# Reading a nanobody interface on a methionyl-tRNA synthetase, edit by edit

The target is methionyl-tRNA synthetase from the Parcubacteria group, possibly a single domain of it. This enzyme family attaches methionine to its matching tRNA.

Target sequence: MNIEEFQKVELRVAEVREAYRVEGSDKLIRLVLGLGEAGERQVVAGIGKAYAPEHLVGMEIVIVANLEPRELMGLQSQGMLLAR

The site mixes characters. A helix offers Ile3, Phe6 and Gln7, with Val9 just after it. Strands add Arg70, Leu72 and Met80, and the stretch from Leu81 to Ala83 has backbone free to pair. Lys27 and Arg84 bring positive charge.

The binder is a nanobody, numbered straight along its chain rather than by an antibody scheme.

Starting binder sequence: QVQLVESGGGLVQAGGSLRLSCAASGNDSSVSIVGWYRQTPGSQRELVATIGVVKGKDAGNTNYVDSVKGRFTISGDNAKNTVYLQMSSLKPEDTAVYYCNLLAFDLEDNVAYMYWGQGTQVTVSS

Predicted structure:
Amino acid sequence: MNIEEFQKVELRVAEVREAYRVEGSDKLIRLVLGLGEAGERQVVAGIGKAYAPEHLVGMEIVIVANLEPRELMGLQSQGMLLAR
Amino acid sequence: QVQLVESGGGLVQAGGSLRLSCAASGNDSSVSIVGWYRQTPGSQRELVATIGVVKGKDAGNTNYVDSVKGRFTISGDNAKNTVYLQMSSLKPEDTAVYYCNLLAFDLEDNVAYMYWGQGTQVTVSS
Repeated sequence: MNIEEFQKVELRVAEVREAYRVEGSDKLIRLVLGLGEAGERQVVAGIGKAYAPEHLVGMEIVIVANLEPRELMGLQSQGMLLAR
Repeated sequence: QVQLVESGGGLVQAGGSLRLSCAASGNDSSVSIVGWYRQTPGSQRELVATIGVVKGKDAGNTNYVDSVKGRFTISGDNAKNTVYLQMSSLKPEDTAVYYCNLLAFDLEDNVAYMYWGQGTQVTVSS
């Protein structure tokens, strides 16, 4: 499902298990997220000017979970971070 | 500084009609989803209808929950940054606080922002 064909938003709570700055980017952070029994996902988001990766680990965040994967700087992102 | 201002709620007899409006300001996103939700005391907010909003285009795809199909119509006026919910054939079970919701997408940063209005009461009497 892409954004323009979108019918229903699915939001999921996820725990940040790992976070890394993306080489070559001033703002992208690669997040490895735990979704309980649904497993793990990778999400890439331009939040690095506001957050350091070490401060993100262990946080619970919300993602938009039912979007087609996107590629950002060669990395696959399986969703979008919902900013507070 | 996105703000959503809802209007158009009120008291109406069963079988009547109301039009709700949601005027948005400060939304710079090129792609957004606007939705109407409703809530009765003791329950979670329930989706009613959504519409896609794309800068430079007429109103996008719409979606409705089954309980309002054929009775409610969501539409947009992008020149006014306003989304409407036309409610017809109203029933007492439509009584609720109706909230406008904006999900704004920043595609460059791959981040979404969610905003809510303050709500407008719709009361349908028998």

Most of its contacts come from the third binding loop, CDR3, residues 103 to 114 here. CDR1 supplies Val31 and Ile33, and the framework adds Asn61 and Asn63. Every structure here is a computer model, and every verdict on binding is computed from such models, not measured at the bench.

Each mutant is built on the running best and compared with it.

## 1. F105G and N110L

Both edits fall in CDR3. Phe105 rests on the target's Ile3 and Met80. Asn110 uses its side chain to hydrogen-bond the backbone of Val44 and Gly79, plus Arg70 and Ser77, while touching Leu72 and Met80.

Introduce F105G with N110L and what you get is a large predicted decline in binding. The running best stays the starting design. The model cannot place either new residue reliably. A likely reason is that glycine has no side chain to pack and leucine cannot replace asparagine's hydrogen bonds.

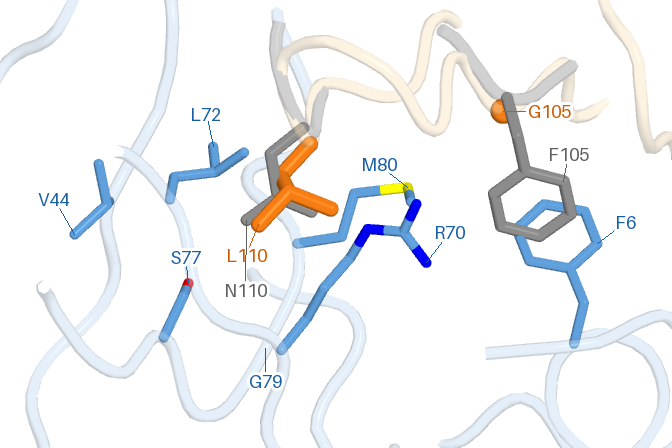
Close-up of F105G and N110L near Phe6, Arg70, Leu72 and Met80, with the old side chains gray, the new ones orange and the target's residues blue. Throughout, dashed lines are the polar contacts of just the one model drawn; only those that persist from model to model count as bonds in the text.

## 2. V111I and M114E

These sit at the far end of CDR3. Val111 rests on the target's Ala83, and Met114 only grazes Leu11 and Leu82.

Note re V111I with M114E: the pair is predicted to improve affinity for the target. Both edits carry forward. Glu114 forms a salt bridge with Arg84 and pairs backbone to backbone with Ala83. Ile111 makes only light contacts, and Asn110 gains a backbone pairing with Leu81. The new opposite-charge pair probably helps, though the two edits are not separated.

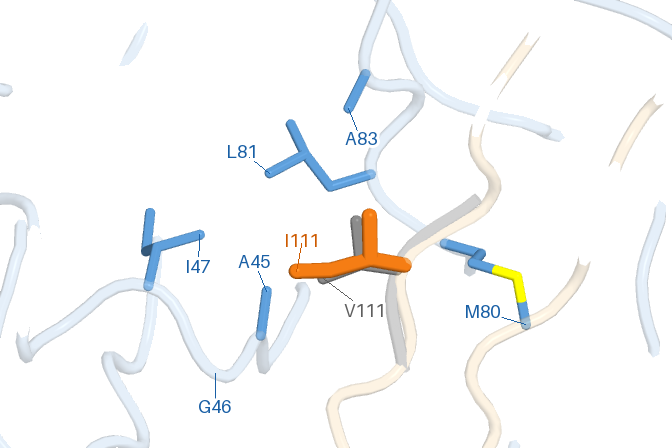
Close-up of V111I beside Gly46, Ile47, Leu81 and Ala83.

## 3. G52L, L103I and F105W

Gly52, in CDR2, has no lasting target contact. In CDR3, Leu103 sits against Val9, and Phe105 covers Ile3 and Met80.

The interface with the target after G52L, L103I and F105W is plausibly less stable, so the running best is unchanged. Leu52 now reaches Ile3 and Ile103 keeps Val9. Trp105, however, shifts to Met1 and Phe6, and Asn110 loses its pairing with Leu81. Perhaps the bulkier tryptophan fits poorly in phenylalanine's place, but three edits moved together.

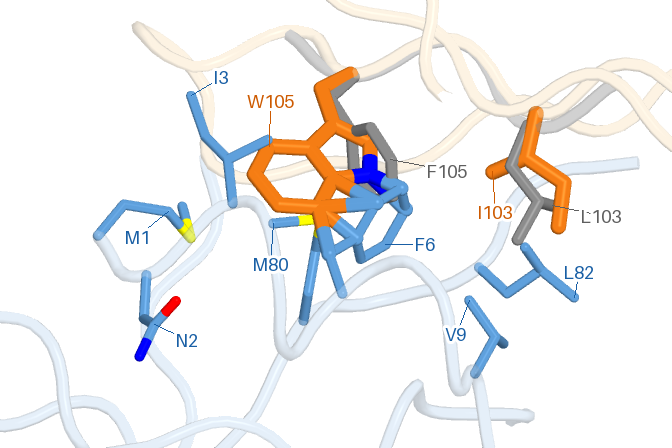
Close-up of L103I and F105W near Met1, Ile3, Phe6, Val9 and Met80.

## 4. A112V and Y113W

Ala112 touches Met80 and pairs its backbone with Leu81 and Ala83. Its neighbor Tyr113 lies on Ala83.

Introduce A112V with Y113W and what you get is a predicted improvement in binding. Both edits join the running best. Val112 keeps the backbone pairing and touches Val64, Met80 and Leu82. Trp113 covers Ala83 and Arg84, while Asn110 loses its pairing with Leu81. Tryptophan's larger aromatic surface may explain the added reach to Arg84; how much each edit contributes is unknown.

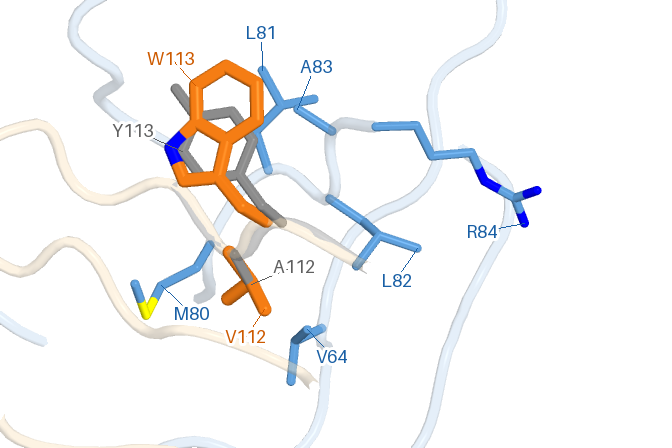
Close-up of A112V and Y113W near Val64, Met80, Leu82, Ala83 and Arg84.

## 5. F105W and W113Y

Phe105 still sits on Ile3 and Met80. Trp113 spans Ala83 and Arg84, and W113Y restores the starting tyrosine.

Note re F105W with W113Y: the pair is predicted to weaken affinity for the target, and neither edit is kept. Trp105 holds Ile3 and Met80 and adds Val9. Tyr113 keeps Ala83 but loses Arg84, plausibly because its ring is smaller. That loss may matter, but F105W came with it.

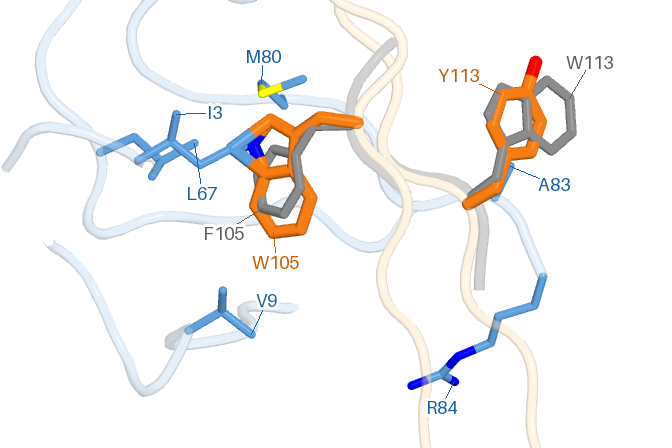
Close-up of F105W and W113Y near Ile3, Val9, Met80, Ala83 and Arg84.

## 6. F105W and V112A

Here Phe105, on Ile3 and Met80, changes along with Val112, which touches Val64, Met80 and Leu82 and pairs its backbone with Leu81 and Ala83.

The interface with the target after F105W and V112A is plausibly much less stable. The running best stands. Trp105 keeps Met80 but trades Ile3 for Met1 and Leu67. Ala112 keeps Met80 and the backbone pairing, yet gives up Val64 and Leu82. Asn61 also loses a hydrogen bond to the backbone of Glu5. The contacts don't say which edit does the damage.

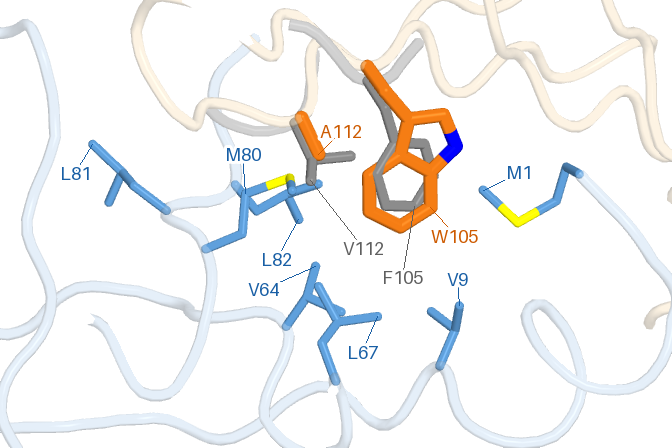
Close-up of F105W and V112A near Met1, Val64, Leu67, Met80 and Leu82.

## 7. L103I and F105W

Leu103 covers Val9, and Phe105 covers Ile3 and Met80. This pair appeared earlier alongside G52L; now Gly52 stays.

Introduce L103I with F105W and what you get is a large predicted decline in binding, leaving the running best as it was. Trp105 touches Met1, Phe6, Val9, Leu67 and Met80, a longer list than before. Meanwhile Ile103 loses steady contact, Val31 leaves Ile3, and Asn61 loses Glu5. Ile33 does gain Gln7. Tryptophan's extra bulk may be disturbing its neighbors.

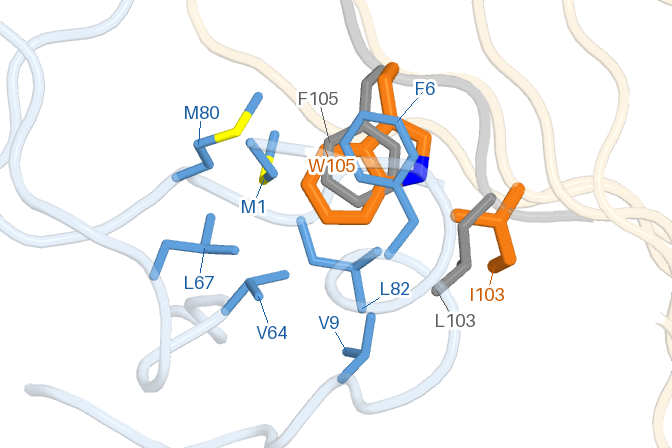
Close-up of L103I and F105W near Met1, Phe6, Val9, Leu67 and Met80.

## 8. N110E and I111Q

Asn110 still holds its hydrogen bonds to Val44, Gly79, Arg70 and Ser77, and touches Leu72 and Met80. Ile111 lightly brushes several residues from Ala45 to Ala83.

Note re N110E with I111Q: the pair is predicted to weaken affinity for the target substantially. Neither edit is kept. Glu110 gains a salt bridge with Arg70 and keeps Leu72, but its other contacts go. Gln111 hydrogen-bonds the backbone of Gly46 and rests on Ile47. Nearby, Leu107 lets go of Arg70 and Glu108 loses its salt bridge with Lys27. One new charge pair probably doesn't repay the lost hydrogen bonds.

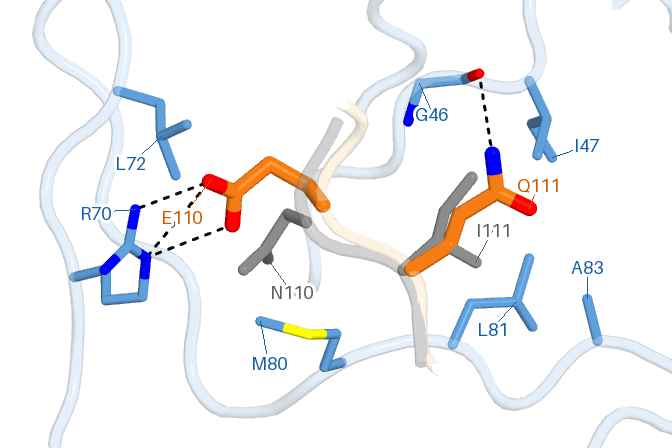
Close-up of N110E and I111Q near Gly46, Ile47, Arg70 and Leu72.

## 9. V31F, G52F and N110D

Val31 touches Ile3 and Phe6, Gly52 just grazes Phe6, and Asn110 holds its hydrogen-bond network.

The interface with the target after V31F, G52F and N110D is plausibly much less stable, so all three are dropped. Phe31 keeps only Ile3, which Phe52 now touches too. Asp110 forms a salt bridge with Arg70 and keeps Ser77, Leu72 and Met80, but loses the backbone of Val44 and Gly79. Ile111 gains Gly46, while Asn61 loses Glu5. Asparagine's neutral amide probably suits these mixed partners better than a charged acid.

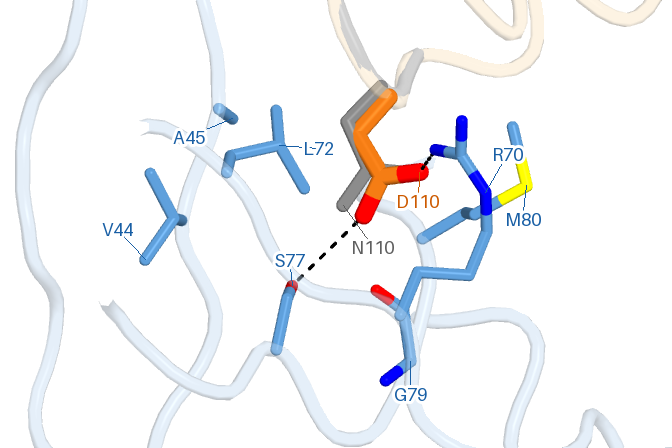
Close-up of N110D near Val44, Arg70, Ser77, Gly79 and Met80.

## 10. D109F and I111S

Asp109 forms a salt bridge with Lys27, sits against Gly46 and pairs with it backbone to backbone. Ile111 makes its light contacts nearby.

Introduce D109F with I111S and what you get is a large predicted decline in binding. The running best is unchanged. Neither new residue has a trustworthy position in the model. Phenylalanine carries no charge to answer Lys27, which is a likely part of the problem.

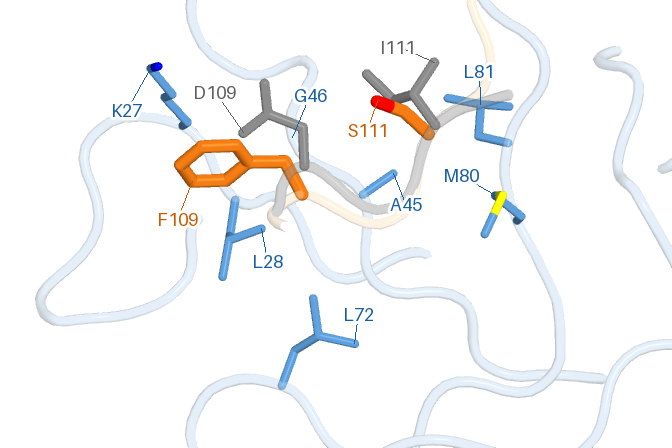
Close-up of D109F and I111S near Lys27, Ala45, Gly46 and Leu81.

## 11. F105L and V112T

Phe105 lies on Ile3 and Met80. Val112 touches Val64, Met80 and Leu82, with its backbone paired to Leu81 and Ala83.

Note re F105L with V112T: the pair is predicted to weaken affinity for the target, and the running best stays. Leu105 keeps both partners. Thr112 keeps everything except Met80, and Asn61 swaps the backbone of Glu5 for that of Glu4. Threonine's polar group may suit these greasy surroundings less well, but the contact changes are small and explain little.

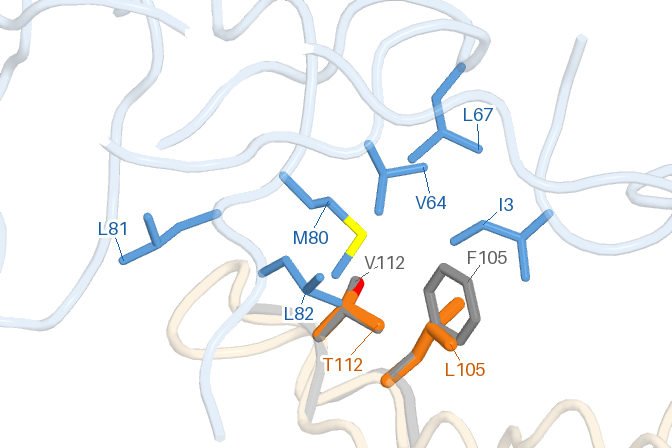
Close-up of F105L and V112T near Ile3, Val64, Met80 and Leu82.

## 12. G52P, D109S and N110K

Gly52 grazes Phe6. Asp109 holds Lys27 and Gly46, and Asn110 holds its network around Arg70.

The interface with the target after G52P, D109S and N110K is plausibly much less stable. None of the three carries forward. The model offers no dependable placement for any of them. Lys110 brings positive charge toward Arg70, so repulsion is a reasonable suspect.

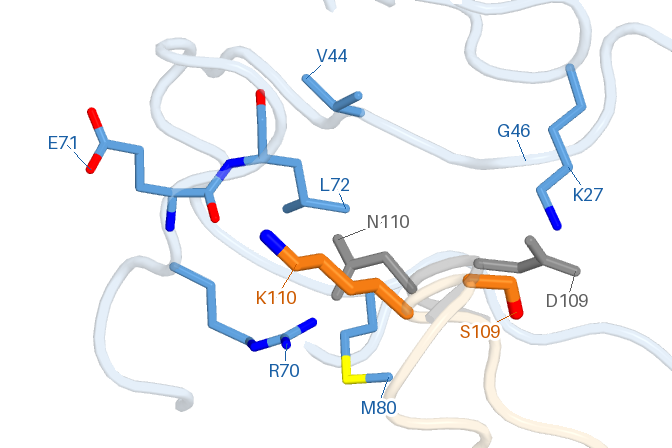
Close-up of D109S and N110K near Lys27, Val44, Gly46 and Arg70, with the variant laid onto the earlier design's pose.

## 13. E108M and E114G

Glu108 forms a salt bridge with Lys27. Glu114 does the same with Arg84 and pairs its backbone with Ala83.

Introduce E108M with E114G and what you get is a large predicted decline in binding. Both glutamates stay in the running best. Met108 merely brushes Leu72, and Gly114 barely meets Leu82 and Ala83. Asp109 no longer packs against Lys27, and Trp113 leaves Arg84. Losing two negative charges opposite two positive ones is the likely cause.

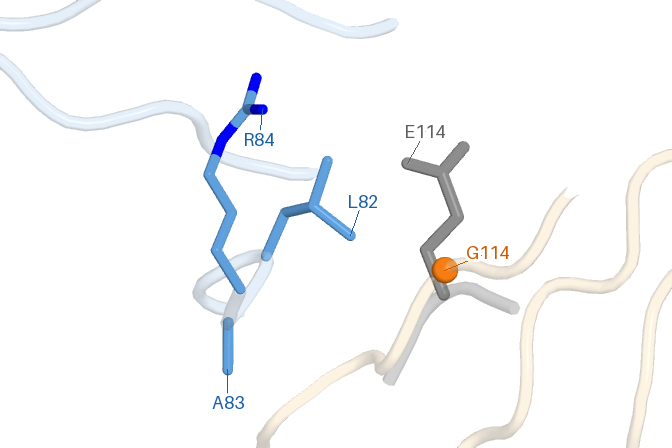
Close-up of E114G near Leu82, Ala83 and Arg84.

## 14. F105W and I111Y

Phe105 covers Ile3 and Met80, and Ile111 makes light contacts between Ala45 and Ala83.

Note re F105W with I111Y: the pair is predicted to weaken affinity for the target substantially, so neither is kept. Trp105 touches Phe6, Val9 and Met80, and Tyr111 settles on Gly46, Ile47 and Leu81. Ile33 and Asn61 gain Gln7, and Leu107 gains Met1 but no longer packs on Arg70. Val31 loses Ile3, and Asn61 loses Glu5. With gains and losses this mixed, the contacts don't explain so large a drop.

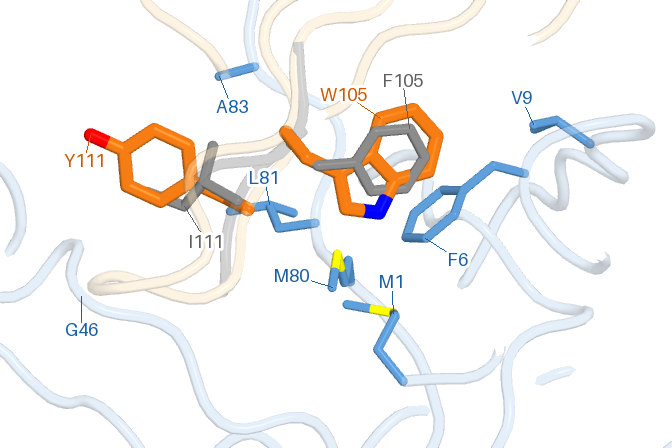
Close-up of F105W and I111Y near Phe6, Val9, Gly46, Met80 and Leu81.

## 15. F105I and L107I

Phe105 sits on Ile3 and Met80. Leu107 touches Arg70 and Met80, and its backbone hydrogen-bonds Arg70.

The interface with the target after F105I and L107I is plausibly less stable, and the running best holds. Ile105 touches only Phe6. Ile107 moves to Met1 but keeps its backbone bond. Ile33 gains Ile3, and Asn61 trades Glu5 for Glu4 and Gln7, while Trp113 loses Arg84. Isoleucine lacks phenylalanine's aromatic ring, which may be why position 105 covers less.

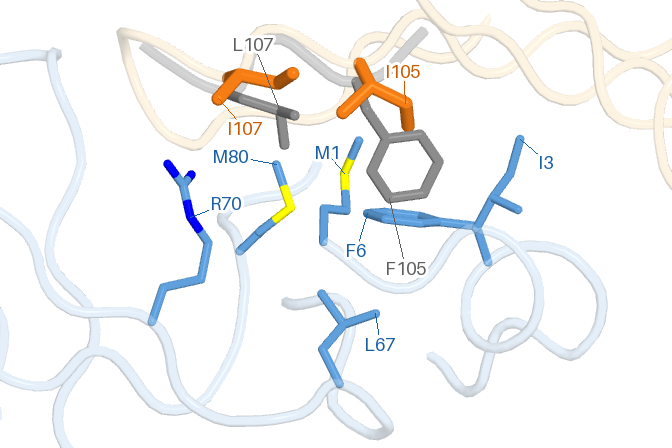
Close-up of F105I and L107I near Met1, Ile3, Phe6, Arg70 and Met80.

## 16. I33R, G52L and V112A

Ile33 rests on Phe6, and Gly52 grazes the same residue. Val112 touches Val64, Met80 and Leu82; V112A restores the starting alanine.

Introduce I33R, G52L and V112A and what you get is a predicted improvement in binding. All three edits enter the running best. Arg33 reaches the backbone of Gln7 with its side chain and leans on Val9. Leu52 covers Ile3 and Phe6, and its backbone bonds Gln7, as does Thr50's. Ala112 keeps Met80 and its backbone pairing. Phe105 swaps Ile3 for Phe6, and Asn61 loses Glu5. The new contacts around Gln7 probably outweigh the packing lost at 112, though no single edit can claim the gain.

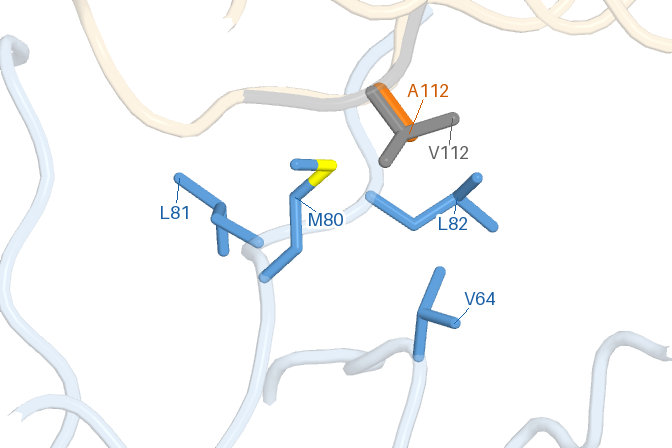
Close-up of V112A near Val64, Met80, Leu81 and Leu82.

## The overall best

This last mutant is the overall best, and it is predicted to be far better than the starting design. It differs from the start by I33R, G52L, V111I, Y113W and M114E; position 112 is alanine again.

Final binder sequence: QVQLVESGGGLVQAGGSLRLSCAASGNDSSVSRVGWYRQTPGSQRELVATILVVKGKDAGNTNYVDSVKGRFTISGDNAKNTVYLQMSSLKPEDTAVYYCNLLAFDLEDNIAWEYWGQGTQVTVSS

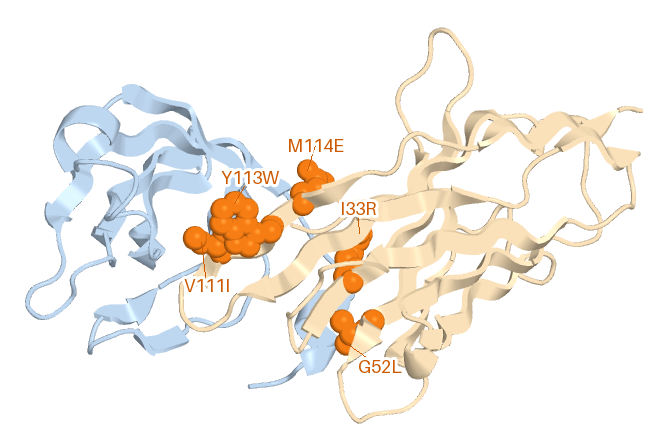
The whole final complex, with the target pale blue, the binder pale orange and the side chains that differ from the start as orange spheres.

## What this target wants from a binder

The predictions favor negative charge facing the target's lysine and arginine: Asp109 and Glu108 toward Lys27, Glu114 toward Arg84. Every mutant that removes one of these does much worse, always with other edits present.

At 110, they favor asparagine, a small neutral side chain that can hydrogen-bond several partners at once. Leucine, glutamate, aspartate and lysine all appear in mutants that fare far worse.

At 105, they favor phenylalanine over the greasy patch of Ile3, Phe6 and Met80. Tryptophan, leucine, isoleucine and glycine never appear in an improved mutant, though none was tried alone. More contacts from a bigger ring are no guarantee of a better prediction.

Around Gln7, arginine at 33 and leucine at 52 look useful together. Leu52 also appears in a weaker mutant, so its value may depend on its company. At 113, tryptophan is favored for its reach to Arg84. At 112, both valine and alanine occur in improved mutants, so the backbone pairing with Leu81 and Ala83 seems the feature to preserve. At 111, isoleucine is the safer choice; glutamine, serine and tyrosine all come with large predicted losses.

What to avoid, then, is stripping the acids, putting charge at 110, or crowding 105. Whether any of these designs truly binds remains unknown.